Mutating a nanobody against RuvC

The target is the crossover junction endodeoxyribonuclease RuvC from Chloroflexus aggregans.

Target sequence: MRALGIDPGTATMGWGVVERDGGVLRLVDVGALTTPAGMPQPERLLQLYNGLRAIIERLQPDTAAVEELFFGKNVNTALTVGQARGVALLALAQAGIPVYEYKPTAVKQAVAGYGGADKRQMQEMVRLTLGLATVPRPDDAADALAIAICHAYTAPTLQRFGVS

Starting nanobody, numbered sequentially along the chain: EVQLVESGGGLVQPGGSLRLSCAASGFTLGDYGMSWVRQAPGKGLEWIGRIFPKGSTKYNPSLKSLVTISRDNSKNTLYLQMNSLRAEDTATYYCARGTTRILRKPDPRLAFDYWGQGTTVTVSS

Folding the sequences together gives this model.
């Protein structure tokens, strides 16, 4: 089962893909899609969309995950994150990839075993869980991997449905 | 109204080949990821594979050598080519479109929002 995690943002959209085979979790690929601050917003969103579509086609994830948006953030930041998140959801929907949503505390609980884990603790647990020599950069990429790890531990495989 | 209608099923001898069709209406098939899924009598659903909007494919590893997914966007039709059929491939075959809902619980059946009625393939000597 191959899981894609996305940490949306207009300037930077983090993405991470992990594969779970039985009890073993490994890194497939990780990165960040970036757009210049001076670029008009519709063009920035188009670049994010095209970039994410290419990643989906290349890596062929079975399933994807995002964090829940938390209402109450700065309005301008919430709007631009929401726009980038909508682009990601569009690309996933067109690819027919099921999308799951997790609370930030659920991601922390799954990755670090503790819902109050700080950023450094989360990044170190991502590194250790995937057997990496260094914490992935930029922070958005590491955050996306944390979401992917959480999802890989939680979601069932799509290759065989259970009989109930 | 979104509809998916499978056809091309029937009786086939072991070792034979069969091509199934899925006619889509109410949406542009080439804009979405599409899957084939099967259910053998008395068994659970088994995912066969997916075709992405750009045309690349991904298959269930256990079926990869036996099946090929393709489409014809001018006919809005999805295809499943099956070769070297065995008795264990006897099943009802469905085409399905991936859900656009955001899911909060891990249930693989909720991964698809539109299904065809299915077409039955019987492999019998």
């Amino acid at each position: 089962m191959r899981a894609l995690g996305i940490d949306p943002g207009t300037a930077t959209m983090g993405w991470g893909v992990v594969e779970r085979d039985g009890g073993v979790l490994r890194l497939v690929d990780v990165g960040a899609l970036t757009t210049p601050a001076g670029m008009p917003q519709p063009e920035r969103l188009l670049q994010l969309y095209n970039g994410l579509r290419a990643i989906i086609e290349r890596l062929q994830p079975d399933t994807a995950a995002v964090e829940e948006l938390f209402f109450g953030k700065n309005v301008n930041t919430a709007l631009t994150v929401g726009q980038a998140r909508g682009v990601a959801l569009l690309a996933l929907a067109q690819a027919g990839i099921p999308v799951y949503e997790y609370k930030p505390t659920a991601v922390k609980q799954a990755v670090a075993g503790y819902g109050g884990a700080d950023k450094r603790q989360m990044q170190e647990m991502v590194r250790l869980t995937l057997g990496l020599a260094t914490v992935p950069r930029p922070d958005d990429a590491a955050d996306a991997l944390a979401i992917a790890i959480c999802h890989a531990y939680t979601a069932p495989t799509l290759q065989r449905f259970g009989v109930s | 109204e979104v509809q998916l209608v499978e056809s091309g099923g029937g009786l086939v001898q072991p070792g034979g080949s069969l091509r199934l069709s899925c006619a889509a209406s109410g949406f542009t098939l080439g804009d979405y990821g599409m899957s084939w899924v099967r259910q053998a009598p008395g068994k659970g659903l088994e995912w066969i594979g997916r075709i992405f909007p750009k045309g690349s494919t991904k298959y269930n590893p256990s079926l990869k050598s036996l099946v090929t997914i393709s489409r014809d966007n001018s006919k809005n039709t999805l295809y499943l080519q099956m070769n070297s059929l065995r008795a264990e491939d006897t099943a009802t075959y469905y085409c399905a479109r991936g859900t656009t809902r955001i899911l909060r619980k891990p249930d693989p059946r909720l991964a698809f929002d539109y299904w065809g009625q299915g077409t039955t393939v019987t492999v019998s000597s």

All structures and effects here are computational: a prediction, not an assay, decides each outcome.

1. D31S/P108L is predicted to diminish binding relative to the starting nanobody, which remains the parent. In CDR3, P108 rests against target P156 and F161, whereas leucine meets target L158 and F161, and binder L45 and F112 lose their hold on that phenylalanine. Position 31 in CDR1 only grazes target Q94 with either side chain. Disturbed hydrophobic packing is a plausible cause, though the two mutations are not separated here.

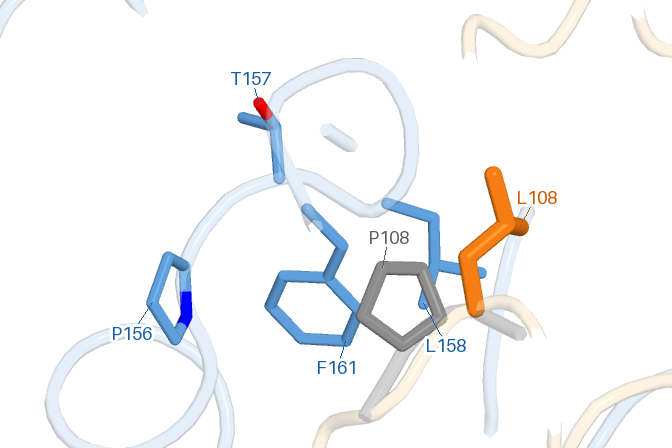
P108L, with the old side chain in gray, the new one in orange and target P156, T157, L158 and F161 in blue. Each close-up shows one of several predicted models, with close polar atoms joined by dashes; the text follows the consensus of the predictions, so the two can differ.

2. K105T leaves computed binding about the same and is not kept. Lysine and threonine at this CDR3 position both make only marginal contact with target Y100. In the binder's framework, E46 gains a salt bridge to target R160 while K43 brings a like charge near it, effects that may offset each other.

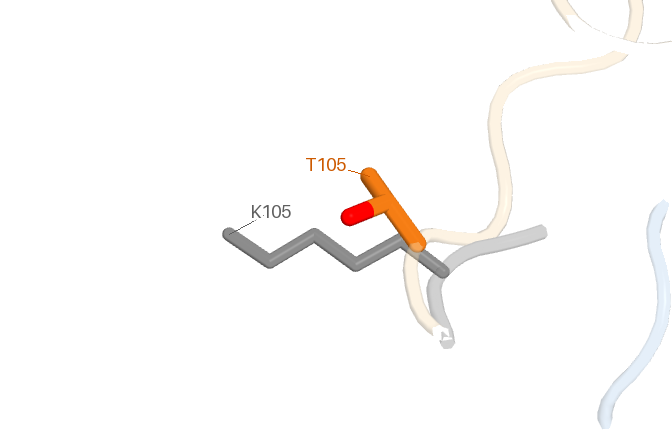
K105T, with no target residue close enough to be drawn.

3. With K54L/R104K, computed binding goes up, and this variant becomes the parent. In CDR2, K54 lies against target E57; leucine covers both R53 and E57 of that target helix and adds a backbone hydrogen bond to E57. Position 104 in CDR3 keeps its salt bridge to target E101. Removing a positive charge beside target R53 may help, although neither mutation is tested alone.

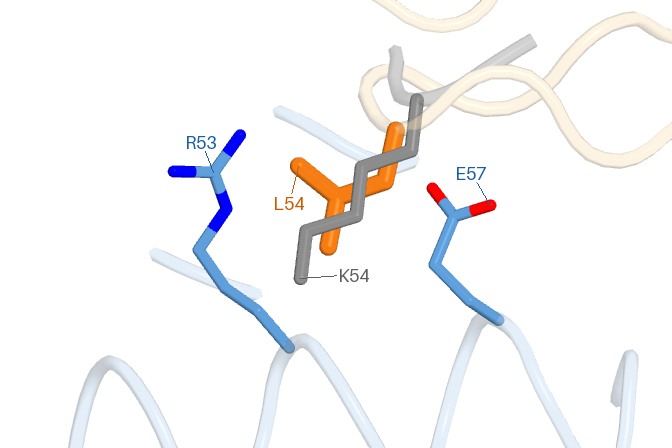
K54L beside target R53 and E57.

4. The predicted effect of T57Y/I102F is negative, so the parent stands. Position 57 in CDR2 bonds to target Q60 through its backbone, which tyrosine preserves. In CDR3, I102 contacts target L89 and Y100, while phenylalanine reaches target V66, L89, V99 and E101. Binder G55 and S56 lose hydrogen bonds to target E57 and Q60, respectively, suggesting that accommodating one or both rings unsettles CDR2.

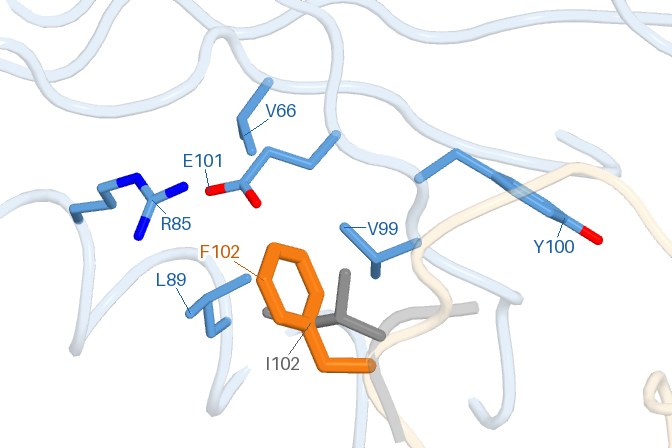
I102F among target V66, R85, L89, V99, Y100 and E101.

5. D31S/L110G is predicted to boost binding and is carried forward. Serine 31 brushes target Q94 just as aspartate does, and position 110 in CDR3 has no consistent partner before or after. The one gain is binder T99 settling against target P98. Direct contacts explain little here, but glycine may let the loop adopt a more suitable shape.

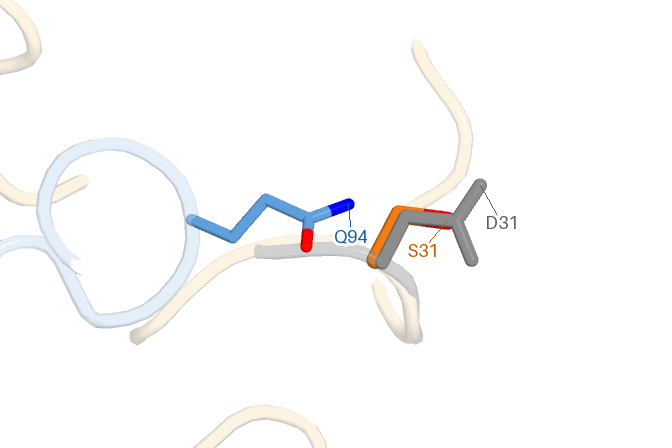
D31S beside target Q94.

6. When K105T is made in this new parent, computed binding goes down, and the mutation is dropped. Threonine now lies against target Y100, Y102 and T154, where lysine only skims Y100. However, binder S56 loses its hydrogen bond to target Q60, and binder T99 leaves target P98. Comparison with variant 2 shows that a mutation's effect can depend on the sequence around it.

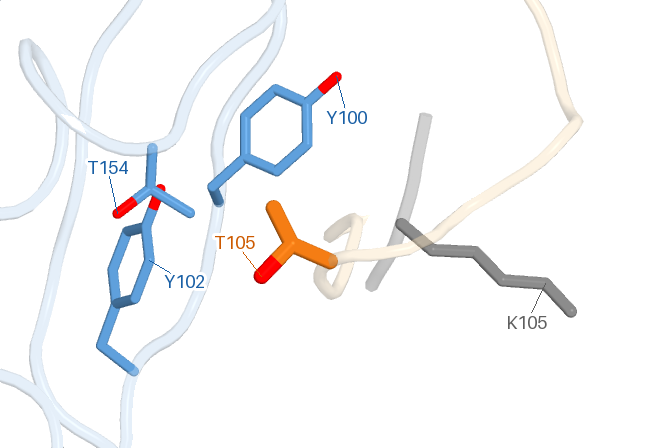
K105T with target Y100, Y102 and T154.

7. A111G has a positive predicted effect and joins the parent. Alanine at this CDR3 position lightly touches target G96, P98 and V163, and glycine retains slight contact with the first two. Elsewhere in the loop, binder K104 gains a salt bridge to target E68. Losing the methyl group, or gaining backbone freedom, may help CDR3 place that lysine between two target glutamates.

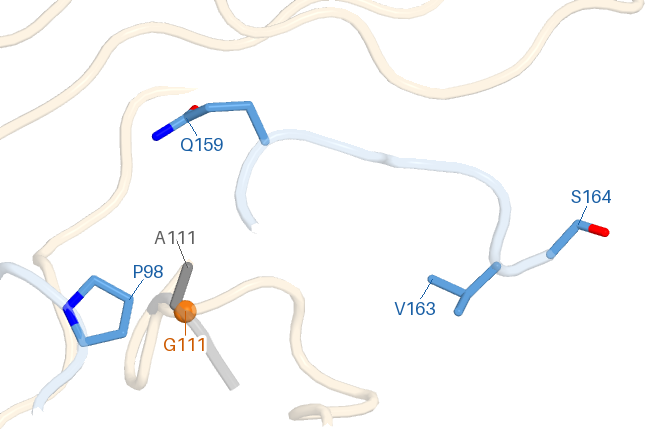
A111G with target P98, Q159, V163 and S164.

8. Computed binding goes down sharply with L54R/P106W, which is discarded. Arginine 54 still contacts target R53 and E57, but it loses the backbone hydrogen bond and puts a positive charge beside R53. In CDR3, proline 106 touches only target P156, while tryptophan also reaches target Y100, H151, A155 and Q159. The nanobody shifts, breaking the backbone bond between binder G33 and target Q94. Charge repulsion, added bulk or both could be responsible.

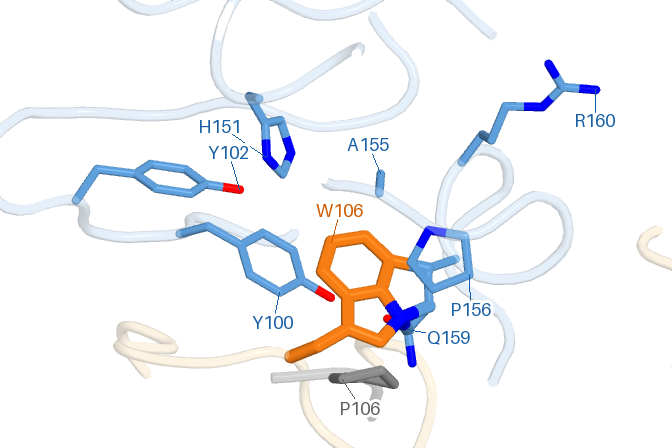
P106W among target Y100, H151, A155, P156 and Q159.

9. L103G/F112I is predicted to diminish binding greatly, and the parent is retained. In the parent's CDR3, L103 pairs its backbone with target strand residues V99 and E101 and rests its side chain on target Y100, while F112 meets target F161. The variant cannot be placed reliably on the target. Glycine may loosen the strand pairing and isoleucine may fit less well than an aromatic ring, but their shares are unknown.

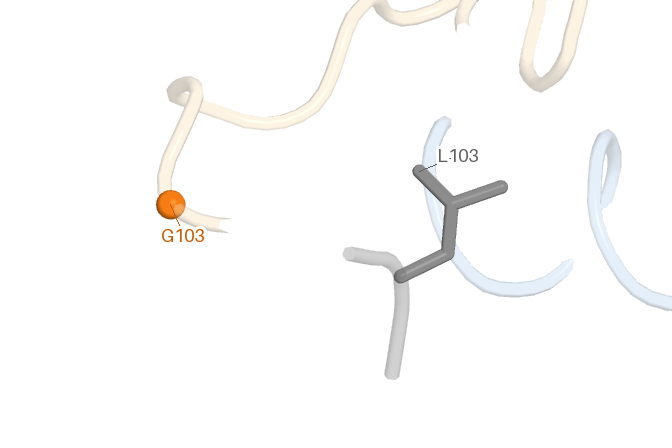
L103G, with the old binder laid onto the new pose and no target residue close enough to be drawn.

10. For Y32S/P53R, the predicted effect is strongly negative, and neither mutation is kept. Y32 in CDR1 scarcely reaches target Q94, whereas P53 in CDR2 sits against target Q94 and A95. No dependable arrangement emerges for the variant, so its contacts are uncertain. Replacing a compact, rigid proline with a long, charged residue seems the likelier problem, though the tyrosine could also support the binder's own loops.

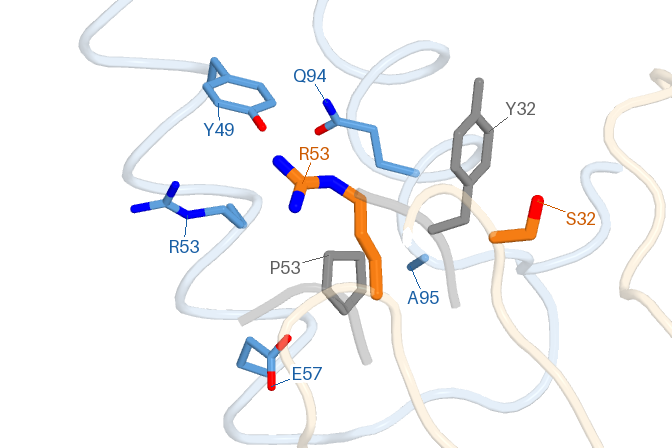
P53R and Y32S with target Y49, R53, E57, Q94 and A95.

11. P106K makes little difference to computed binding and is not adopted. Proline's contact with target P156 disappears, and lysine finds no lasting partner. Binder L103 also loses its backbone bond to target E101, while framework residues L45 and W47 pick up target V163, perhaps in compensation. Proline itself therefore appears dispensable at position 106.

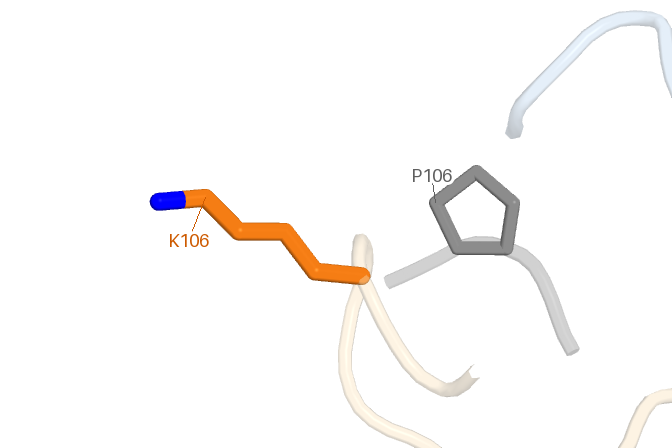
P106K, with the old binder overlaid on the new pose and no target residue near enough to be drawn.

12. S56R sends computed binding far down, leaving the parent in place. In CDR2, serine ties into target E57 and Q60 through several hydrogen bonds. Arginine instead bonds to the backbone of target Q60 and P61, and the nanobody moves. Binder F52 comes away from target I56 and E57, and binder G33 from target Q94. This closely fitted turn probably lacks room for so long a side chain.

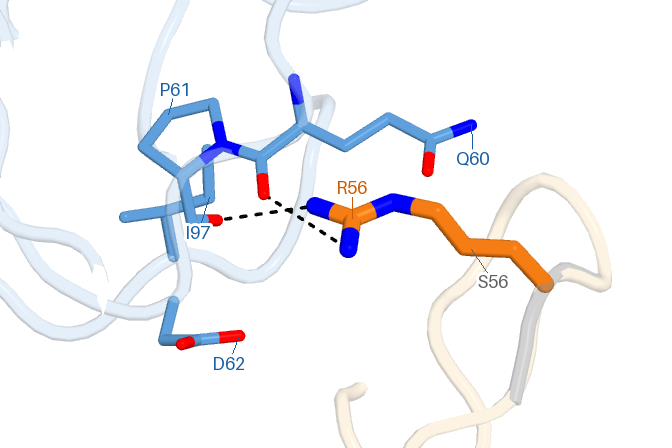
S56R with target Q60, P61, D62 and I97, the old binder laid onto the new pose.

13. F52L/S56R has a large negative predicted effect and is set aside. The F52 ring in CDR2 spans target I56, E57 and Q60, but in the displaced complex leucine meets only target G96. Arginine 56 lies against target Q60 without serine's hydrogen bonds, and binder L54 loses its bond to target E57. Leucine does not rescue S56R, and its own cost cannot be read from this pair.

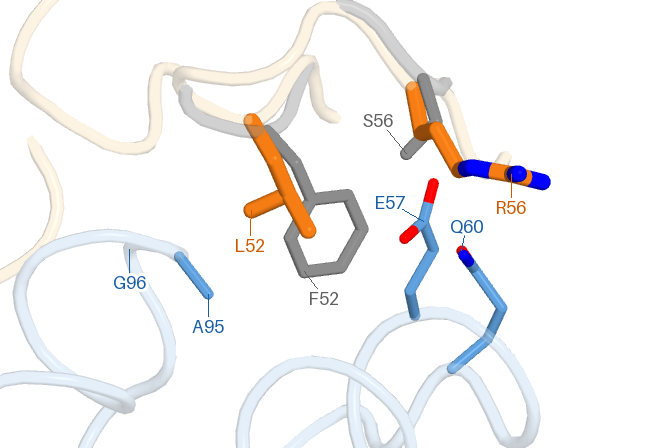
F52L and S56R with target E57, Q60, A95 and G96, the old binder laid onto the new pose.

14. Y32F/R101G is predicted to diminish binding, so the parent is unchanged. Phenylalanine 32 adds a faint touch of target A93 to the one on Q94, and position 101 in CDR3 just grazes target V99 either way. Binder K104, however, loses its salt bridges to both target E68 and E101. The cost may be indirect, perhaps through a change in CDR3 shape.

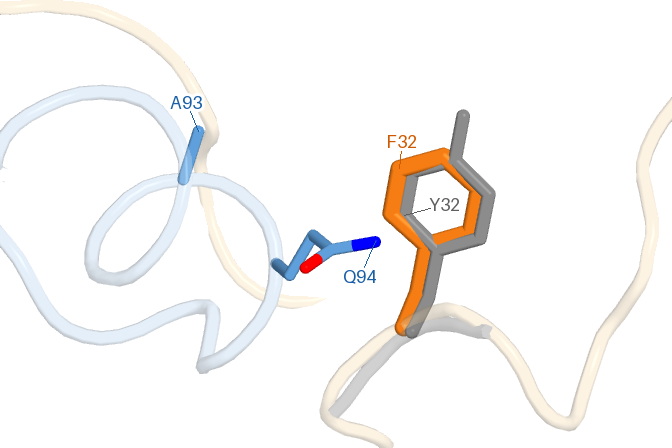
Y32F beside target A93 and Q94.

15. The predicted effect of K105W is roughly neutral, and lysine stays. Where lysine hardly meets target Y100, tryptophan spreads over target Y100, T154, A155 and Q159 and bonds to the backbone of T154. Meanwhile, binder K104 loses its salt bridge to target E101, which may cancel the gain. A larger contact surface need not improve predicted binding.

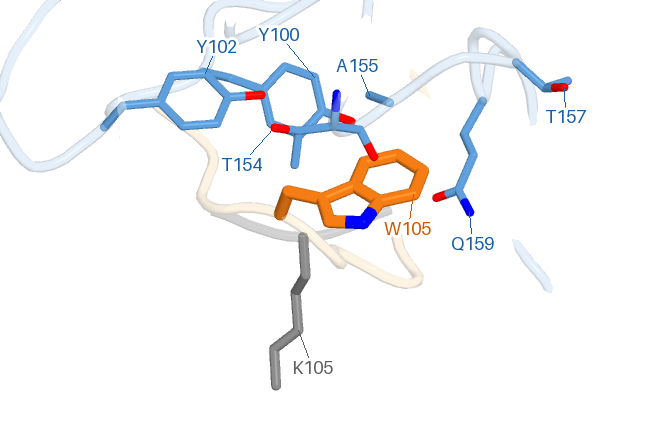
K105W among target Y100, Y102, T154, A155 and Q159.

16. With K58N/L103P, computed binding goes down steeply, and the variant is rejected. In the parent, K58 of CDR2 bonds to the backbone of target Q60 and forms a salt bridge with target D62, while L103 pairs with the target strand. The variant has no trustworthy placement, but chemistry casts suspicion on both mutations: asparagine lacks the charge, and proline lacks the backbone NH used in strand pairing.

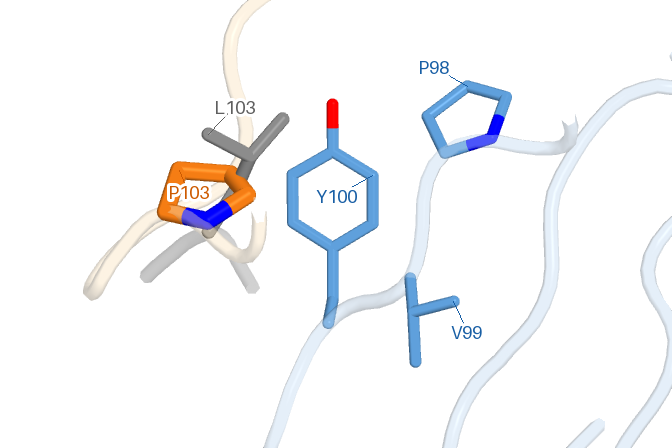
L103P with target P98, V99 and Y100.

17. K58N alone is predicted to diminish binding severely and is also rejected. Asparagine still touches and hydrogen-bonds to target Q60, but the salt bridge to target D62 is gone, and binder S56 loses hydrogen bonds to target E57. Lysine's reach and charge appear to anchor CDR2. Because this mutation suffices for a large loss, variant 16 cannot establish the cost of L103P.

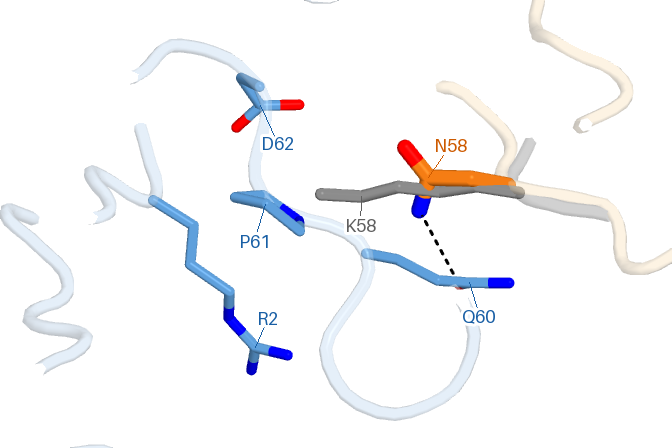
K58N with target R2, Q60, P61 and D62.

18. Computed binding holds about steady with S31L/S56A, which is not carried forward. Position 31 remains at the fringe of target Q94. Alanine 56 gives up serine's side-chain hydrogen bonds, yet keeps its backbone bond to target E57 and nestles against that residue. Set beside S56R, this suggests that small size matters more here than the hydroxyl group.

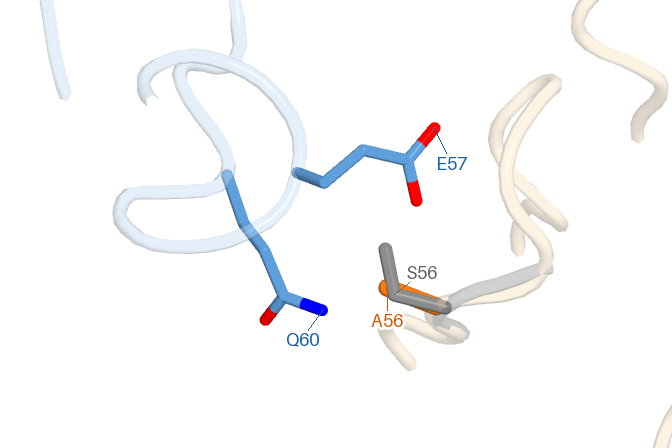
S56A beside target E57 and Q60.

19. R50L/T100I has essentially no predicted effect, and the parent stands. In CDR2, arginine 50 leans on target I97, whereas leucine makes only glancing contacts with target A95, G96, I97 and R160. In CDR3, threonine and isoleucine, both β-branched, rest on target A93. Unless the two mutations offset each other, neither the charge at 50 nor the hydroxyl at 100 seems essential.

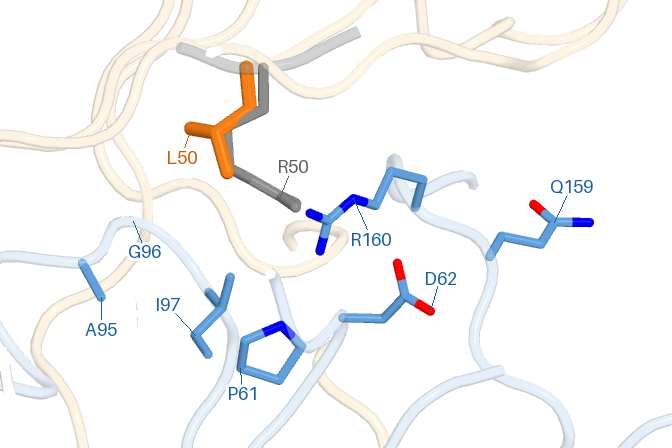
R50L with nearby target residues, including A95, G96, I97 and R160.

The best design overall is variant 7, which carries D31S/K54L/R104K/L110G/A111G and is predicted to bind far better than the starting nanobody, with a confidently modelled interface.

Final sequence: EVQLVESGGGLVQPGGSLRLSCAASGFTLGSYGMSWVRQAPGKGLEWIGRIFPLGSTKYNPSLKSLVTISRDNSKNTLYLQMNSLRAEDTATYYCARGTTRILKKPDPRGGFDYWGQGTTVTVSS

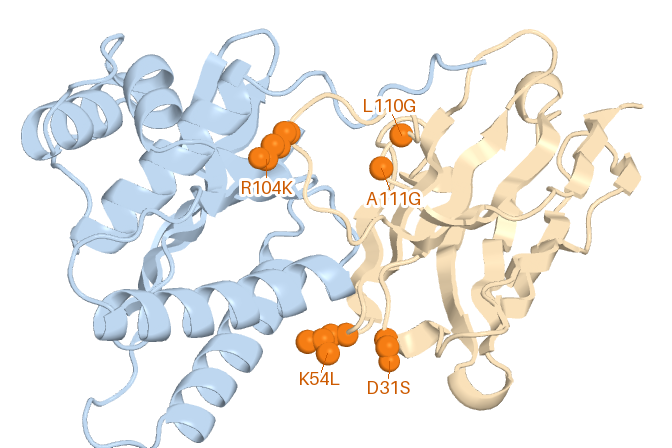
The final complex, with the target in pale blue, the binder in pale orange and the side chains that differ from the start as orange spheres.

The predictions favor a binder that holds two neighboring parts of RuvC. CDR2 covers the target helix and loop from R53 to D62, with an aromatic F52, an uncharged L54, a small residue at 56 and, most clearly, a lysine at 58 to pair with target D62. Beside this patch, the binder's compact P53 and the backbone of its G33 meet target Q94.

CDR3 runs along the target strand from V99 to E101. Here the favored designs have aliphatic side chains at binder 102 and 103, backbone pairing through 103, and a positive residue at 104 within reach of target E68 and E101. Glycine is favored at binder 111, and possibly at 110, apparently for loop shape. Binder L45, W47, F112 and W115 gather around target F161, although these contacts can rearrange without a predicted penalty.

The predictions argue against arginine at binder 56 and asparagine at 58. Less certainly, because the evidence comes from paired mutations, they also disfavor arginine at 53 or 54, an aromatic ring at 102, and glycine or proline at 103. Extra contacts from binder 105 and 106 bring no predicted gain in these variants, so preserving the CDR2 fit and the CDR3 strand pairing takes priority over enlarging the interface.